# Editing a nanobody against a helix-turn-helix domain-containing protein

Target, a helix-turn-helix domain-containing protein: MAIPTWLWQGDEGGASRTGTTERDLSAADIERVTAALDVLSDETRREILTVLYGRTEPISYSALQEAVDVRDNGRLNYHLRQLDDLLTVADGTYALNDYGETVLQSVLAQERRLRP

Starting nanobody, numbered sequentially along the chain: QVQLVETGGGLVQPGGSLRLSCTASGFPISLVGMTWYRQAPGKQRELVAVIRSRGNRTNYTDSVRGRFTISRDNTKNMVYLQMNSLKPEDTAVYYCNVEGWDSWGQGTQVTVSS

Backbone model:
Amino acid sequence: MAIPTWLWQGDEGGASRTGTTERDLSAADIERVTAALDVLSDETRREILTVLYGRTEPISYSALQEAVDVRDNGRLNYHLRQLDDLLTVADGTYALNDYGETVLQSVLAQERRLRP
Amino acid sequence: QVQLVETGGGLVQPGGSLRLSCTASGFPISLVGMTWYRQAPGKQRELVAVIRSRGNRTNYTDSVRGRFTISRDNTKNMVYLQMNSLKPEDTAVYYCNVEGWDSWGQGTQVTVSS
């Protein structure tokens, strides 16, 4: 199982490694990467993040709901709770926080560039 | 960085046809709903057509329904607007965007005049 190193940063050196540098992954690092991948596994959550990623201003709940075409408030609220660590919510509006932007930039870049 | 570029505009006579293209880079369009808007001189920008991310469901503003067709090619990362039976009222700058995004490219000019 290969864990993408671009999703986290760790300080390590390994005596038995090949190449110039490899990093040991802690159990906590694997848990963080796994949690991020689980959040991003859902099509609706990826759509929400992509809508937020390309905006210059925070978006209202109703405008977000319209943009991602999720009519059921319960379903949308569930997905927004799953994204809590990636979002800033203020005054009834939603935006990616810095971590959310970094995660999405990394995923979008890897999806395109990992397919030679 | 993410970018949307509109092409295919031009001068056409009433009753003619034109096909607009929108090329997206920096993200897969399959993740999101895509839209066409237009802005005529002195008027506010108005929604023309939308194609949803799931099921490729479409909808149109009433003034173009039956004449315009939005479509997408996710493998080429492109969105199209086929415009048939063009009228002088369709004269505008046409913009492609992701549904819910709030910034705009240069657009492509469509002019319908005899």

Every structure and every effect described here comes from a computer prediction, not from a measurement.

## 1. Trp101Phe

The binder edit Trp101Phe greatly reduces predicted binding. In the parent sequence, this CDR3 tryptophan rests against target Val51 and Gly54 and hydrogen-bonds to the backbone of Thr50 and Val51. Phenylalanine is smaller and lacks the indole NH donor, so it probably weakens both roles. The candidate has no reliably predicted placement.

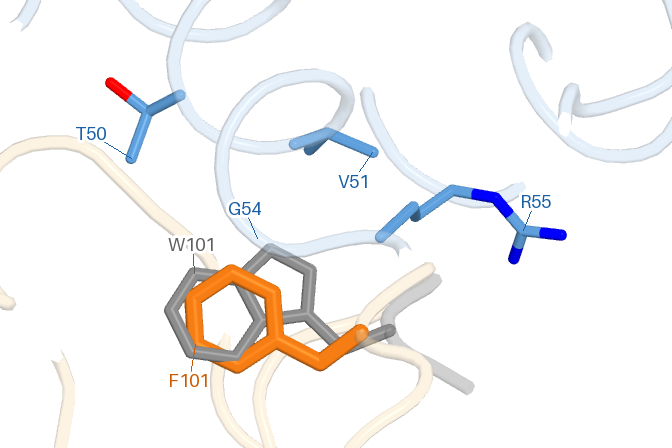
Trp101Phe is overlaid on the parent's pose near target Thr50, Val51, Gly54 and Arg55, with the old side chain gray, the new one orange and target residues blue. Here and below, any dashes link polar atoms that lie close in one sampled model; some don't hold up in repeat predictions, and the text doesn't count them.

## 2. Ser103Tyr

Ser103Tyr scores far below the parent sequence. The CDR3 serine only grazes target Gly54 and Thr56, whereas tyrosine lies against Gly54, and binder Leu31 gains contact with target Arg46. These added contacts do not explain the loss.

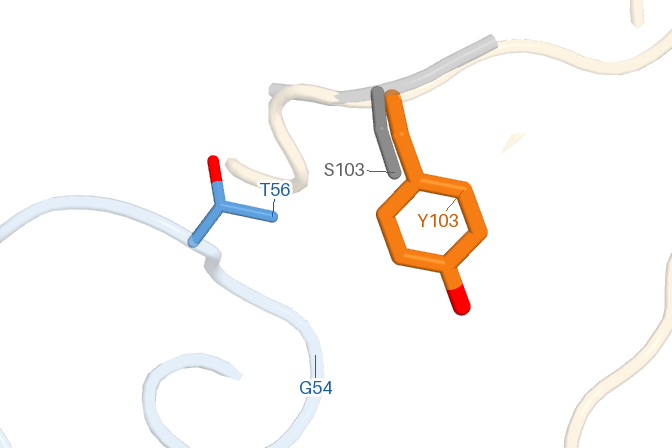
Ser103Tyr is shown with target Gly54 and Thr56.

## 3. Trp101Arg

Trp101Arg is strongly disfavored by the calculation, which finds no dependable arrangement for the complex. Arginine can donate hydrogen bonds, but its flexible, charged side chain is probably a poor substitute for a broad ring against target Val51 and Gly54.

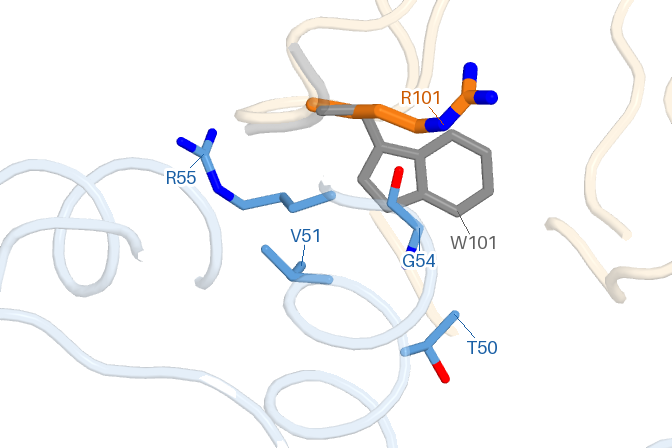
Trp101Arg is overlaid on the parent's pose beside target Thr50, Val51, Gly54 and Arg55.

## 4. Trp101His

With Trp101His, predicted binding is sharply reduced, and the binder's position becomes uncertain. Histidine offers both an aromatic ring and an NH, but on a smaller frame. The site seems to need tryptophan's size to cover target Val51 and Gly54 while reaching the nearby backbone.

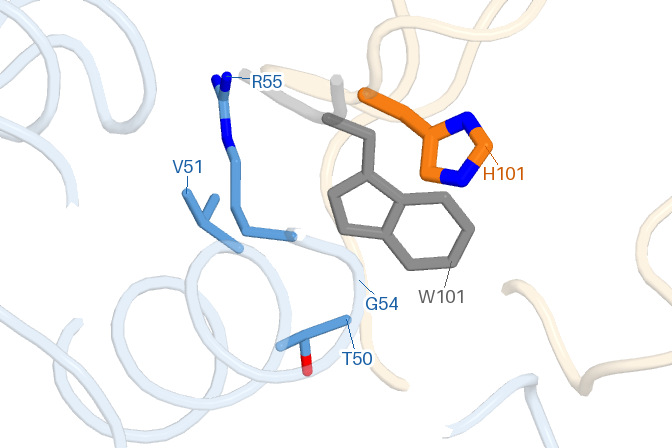
Trp101His is shown with target Thr50, Val51, Gly54 and Arg55.

## 5. Arg52Asp

Arg52Asp is computed to be highly unfavorable. The parent's CDR2 arginine hydrogen-bonds to the backbone of target Glu66 and lies against Asp69. Aspartate is short, cannot donate that bond and would bring negative charge to an acidic patch. No convincing complex is predicted.

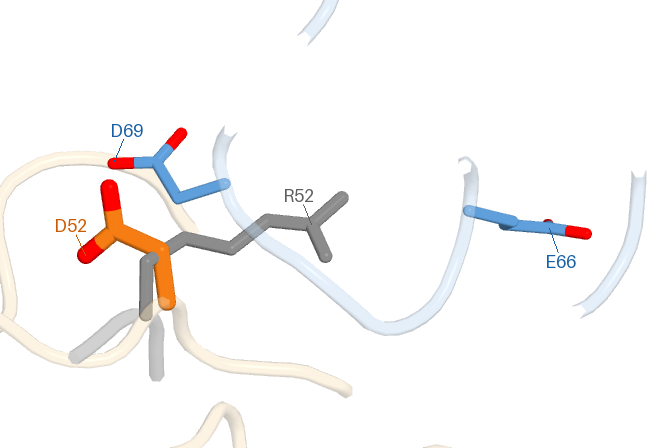
Arg52Asp is shown with target Glu66 and Asp69.

## 6. Gly33Ala

Gly33Ala improves predicted binding. This CDR1 glycine only brushes target Glu47, and alanine brushes Ala67 as well. Elsewhere, binder Arg52 gains a hydrogen bond to the Ala67 backbone, while binder Leu31 loses contact with target Thr50. Since the methyl group touches so little, it may act indirectly by steadying the neighboring loops. This candidate becomes the parent sequence.

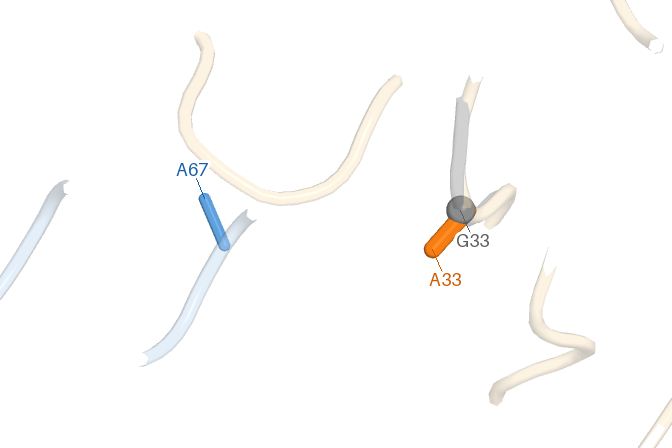
Gly33Ala is shown with target Ala67.

## 7. Arg52Val

Arg52Val scores far below the new parent sequence. Here the arginine hydrogen-bonds to the backbone of target Glu66 and Ala67 and forms a salt bridge with Asp69. Valine can do neither, and the docking becomes unreliable. The loss with a neutral residue suggests that arginine's own interactions matter, beyond any repulsion from aspartate.

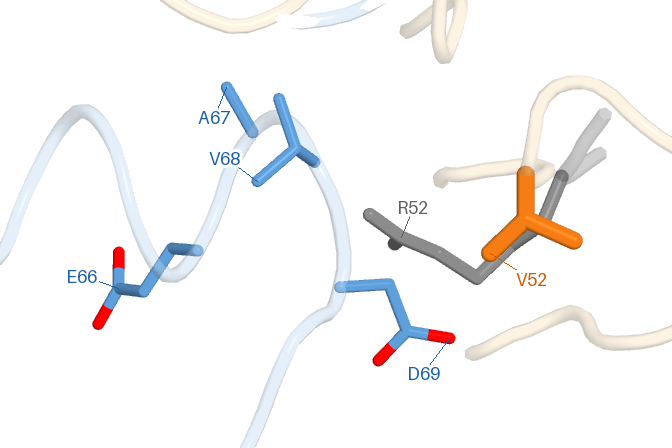
Arg52Val is shown with target Glu66, Ala67, Val68 and Asp69.

## 8. Trp101Arg

Made on the parent sequence carrying Ala33, Trp101Arg again greatly reduces predicted binding. Tryptophan's contacts along target Thr50, Val51 and Gly54 are the same in this background, and without it the binder has no well-defined position. Ala33 evidently does not compensate.

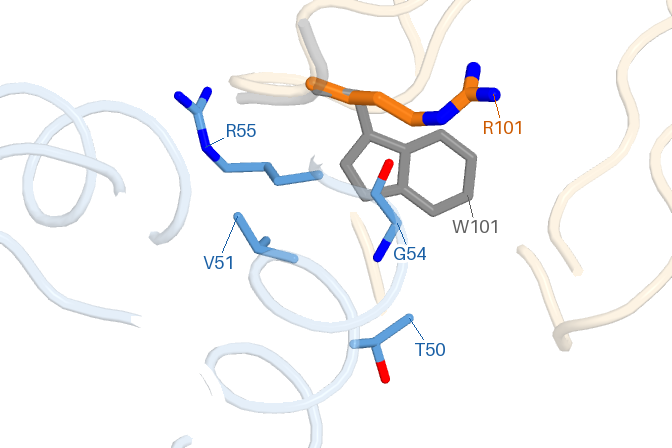
Trp101Arg is overlaid on the Ala33 parent's pose near target Thr50, Val51, Gly54 and Arg55.

## 9. Val32Phe

The calculation strongly disfavors Val32Phe. This CDR1 valine sits against the helical target residue Thr50. A phenyl ring may be too bulky for the space, although the predicted complex is too uncertain to establish a clash.

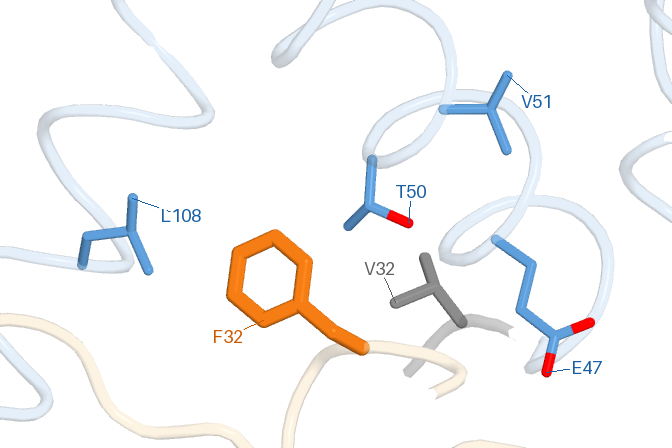
Val32Phe is shown with target Glu47, Thr50, Val51 and Leu108.

## 10. Gly100Asn

Gly100Asn is computed to be very unfavorable, and yields no trustworthy binding geometry. The CDR3 glycine hydrogen-bonds through its backbone to target Arg55. Asparagine could in principle keep that bond, but may crowd the interface or disturb the loop next to binder Trp101.

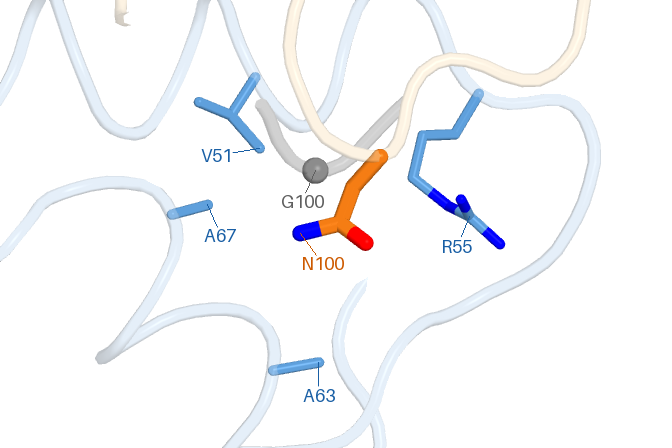
Gly100Asn is shown with target Val51, Arg55, Ala63 and Ala67.

## 11. Arg57Tyr

Predicted binding is much reduced by Arg57Tyr. The CDR2 arginine forms a salt bridge with target Asp69, while tyrosine finds no lasting contact. Losing the charge pair is the likely cause.

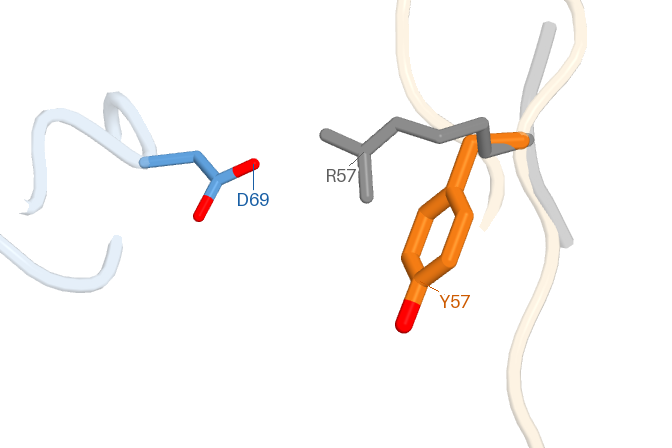
Arg57Tyr is shown with target Asp69.

## 12. Ile29Phe

Ile29Phe scores well below the parent sequence, a large loss that leaves the binder's placement in doubt. The isoleucine has no consistent contact with the target, so the contacts offer no explanation. A larger side chain might reshape CDR1.

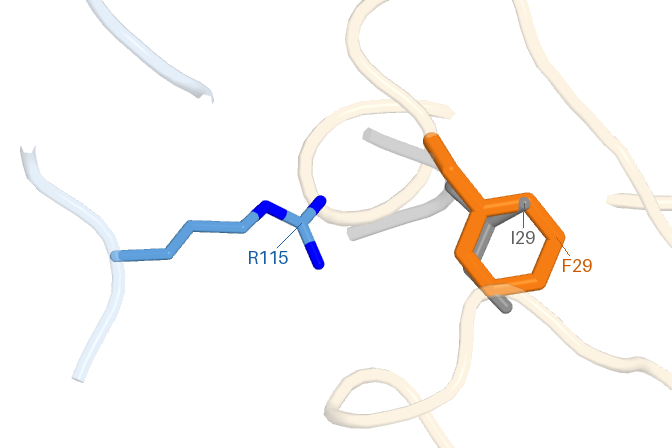
Ile29Phe is overlaid on the parent's pose, with target Arg115 drawn.

## 13. Gly100Ala

Gly100Ala reduces predicted binding, though less severely than asparagine at this position. The backbone hydrogen bond to target Arg55 survives. That even a methyl group carries a cost suggests tight space, or a backbone conformation that glycine adopts more easily.

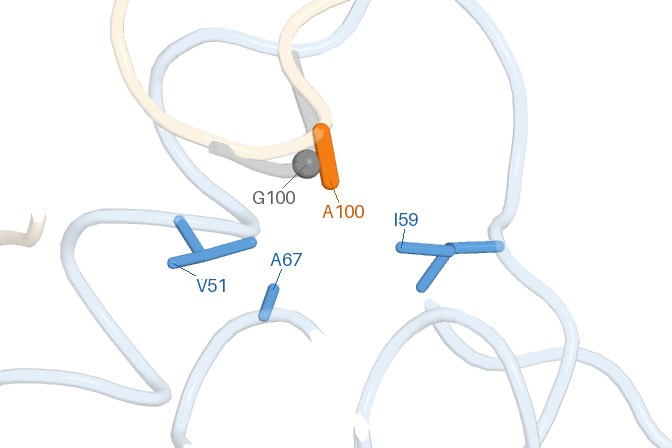
Gly100Ala is shown with target Val51, Ile59 and Ala67.

## 14. Glu99Leu

Glu99Leu scores above the parent sequence. Both side chains at this CDR3 position rest against target Ala67, and with leucine, binder Leu31 regains contact with target Thr50. A nonpolar side chain plausibly suits alanine's methyl group better, and it removes a negative charge facing an acidic surface. The edit is carried forward, so the parent sequence now holds Gly33Ala + Glu99Leu.

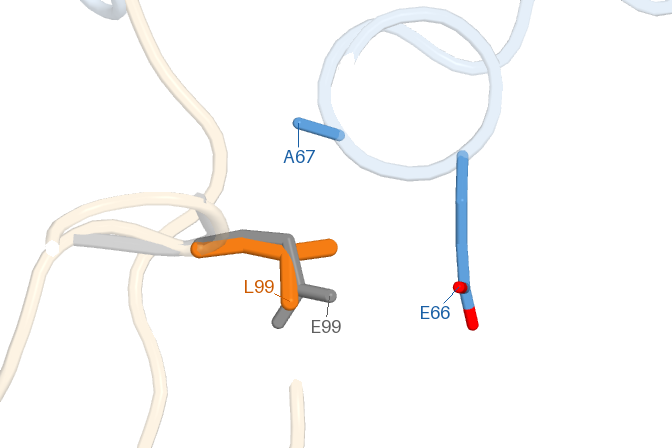
Glu99Leu is shown with target Glu66 and Ala67.

## 15. Arg52Ile

Arg52Ile is computed to be strongly unfavorable. Isoleucine still touches target Asp69 but loses the hydrogen bonds to the Glu66 and Ala67 backbone. A new hydrogen bond from binder Arg54 to target Thr44 does not make up the difference. As with aspartate and valine, what seems to be missing is a long, positive hydrogen-bond donor.

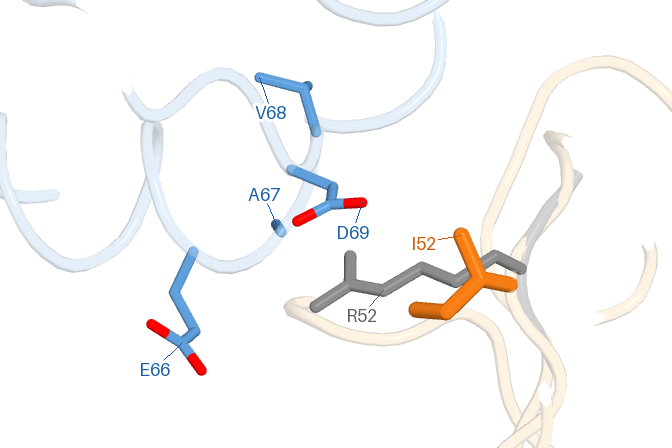
Arg52Ile is shown with target Glu66, Ala67, Val68 and Asp69.

## 16. Arg54Ala

Predicted binding is reduced with Arg54Ala. The CDR2 arginine forms salt bridges with target Glu43 and Glu47 and hydrogen-bonds to the Val68 backbone. Alanine keeps none of these, and binder Arg52 also loses its bond to the target Ala67 backbone. These losses probably explain the drop, which is milder than for the edits at binder positions 52 and 57.

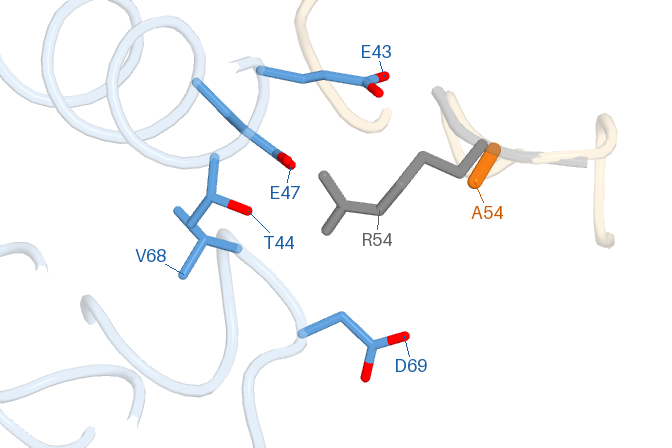
Arg54Ala is shown with target Glu43, Thr44, Glu47, Val68 and Asp69.

## 17. Gly100Pro

Gly100Pro is heavily disfavored by the calculation. Proline keeps the backbone bond to target Arg55 and adds contacts with Val51 and Ala67. However, binder Leu31 loses target Thr50, and binder Arg52 loses its bond to the Ala67 backbone. Together with asparagine and alanine, this suggests that a side chain here compromises the wider fit, even when it makes contacts of its own.

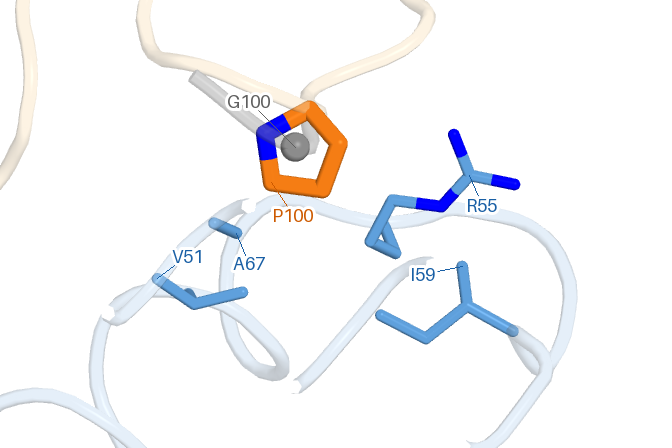
Gly100Pro is shown with target Val51, Arg55, Ile59 and Ala67.

## The final design

The best design carries Gly33Ala + Glu99Leu. Its predicted binding is greatly improved over the starting nanobody, and its interface is modelled with confidence.

Final sequence: QVQLVETGGGLVQPGGSLRLSCTASGFPISLVAMTWYRQAPGKQRELVAVIRSRGNRTNYTDSVRGRFTISRDNTKNMVYLQMNSLKPEDTAVYYCNVLGWDSWGQGTQVTVSS

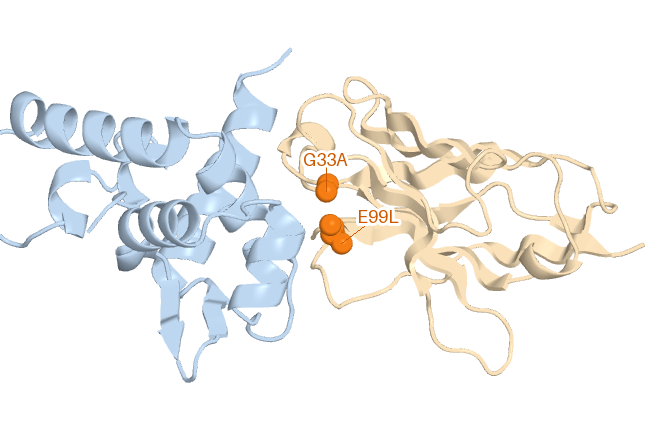
The whole final complex is shown with the target pale blue, the binder pale orange and the side chains changed by Gly33Ala + Glu99Leu as orange spheres.

## What this target wants from a binder

The predictions favor a positively charged CDR2 facing the target's acidic residues. Binder Arg52 reaches the backbone of Glu66 and Ala67, Arg54 pairs with Glu43 and Glu47, and Arg57 pairs with Asp69.

In CDR3, they favor tryptophan at 101 against target Thr50, Val51 and Gly54, glycine at 100 beside Arg55, and nonpolar leucine over glutamate at 99 against Ala67. Binder Asp102 forms a salt bridge with target Arg55 and hydrogen bonds to Thr56 and Glu57, though no edit tests its importance. In CDR1, alanine is preferred to glycine at 33, and compact valine suits position 32 against target Thr50.

The calculations argue against removing the CDR2 arginines, replacing Trp101, adding a side chain at 100, or placing bulky aromatic rings at binder positions 29, 32 and 103. An extra contact does not by itself improve predicted binding; the favored edits are modest ones that preserve the existing salt bridges and backbone hydrogen bonds.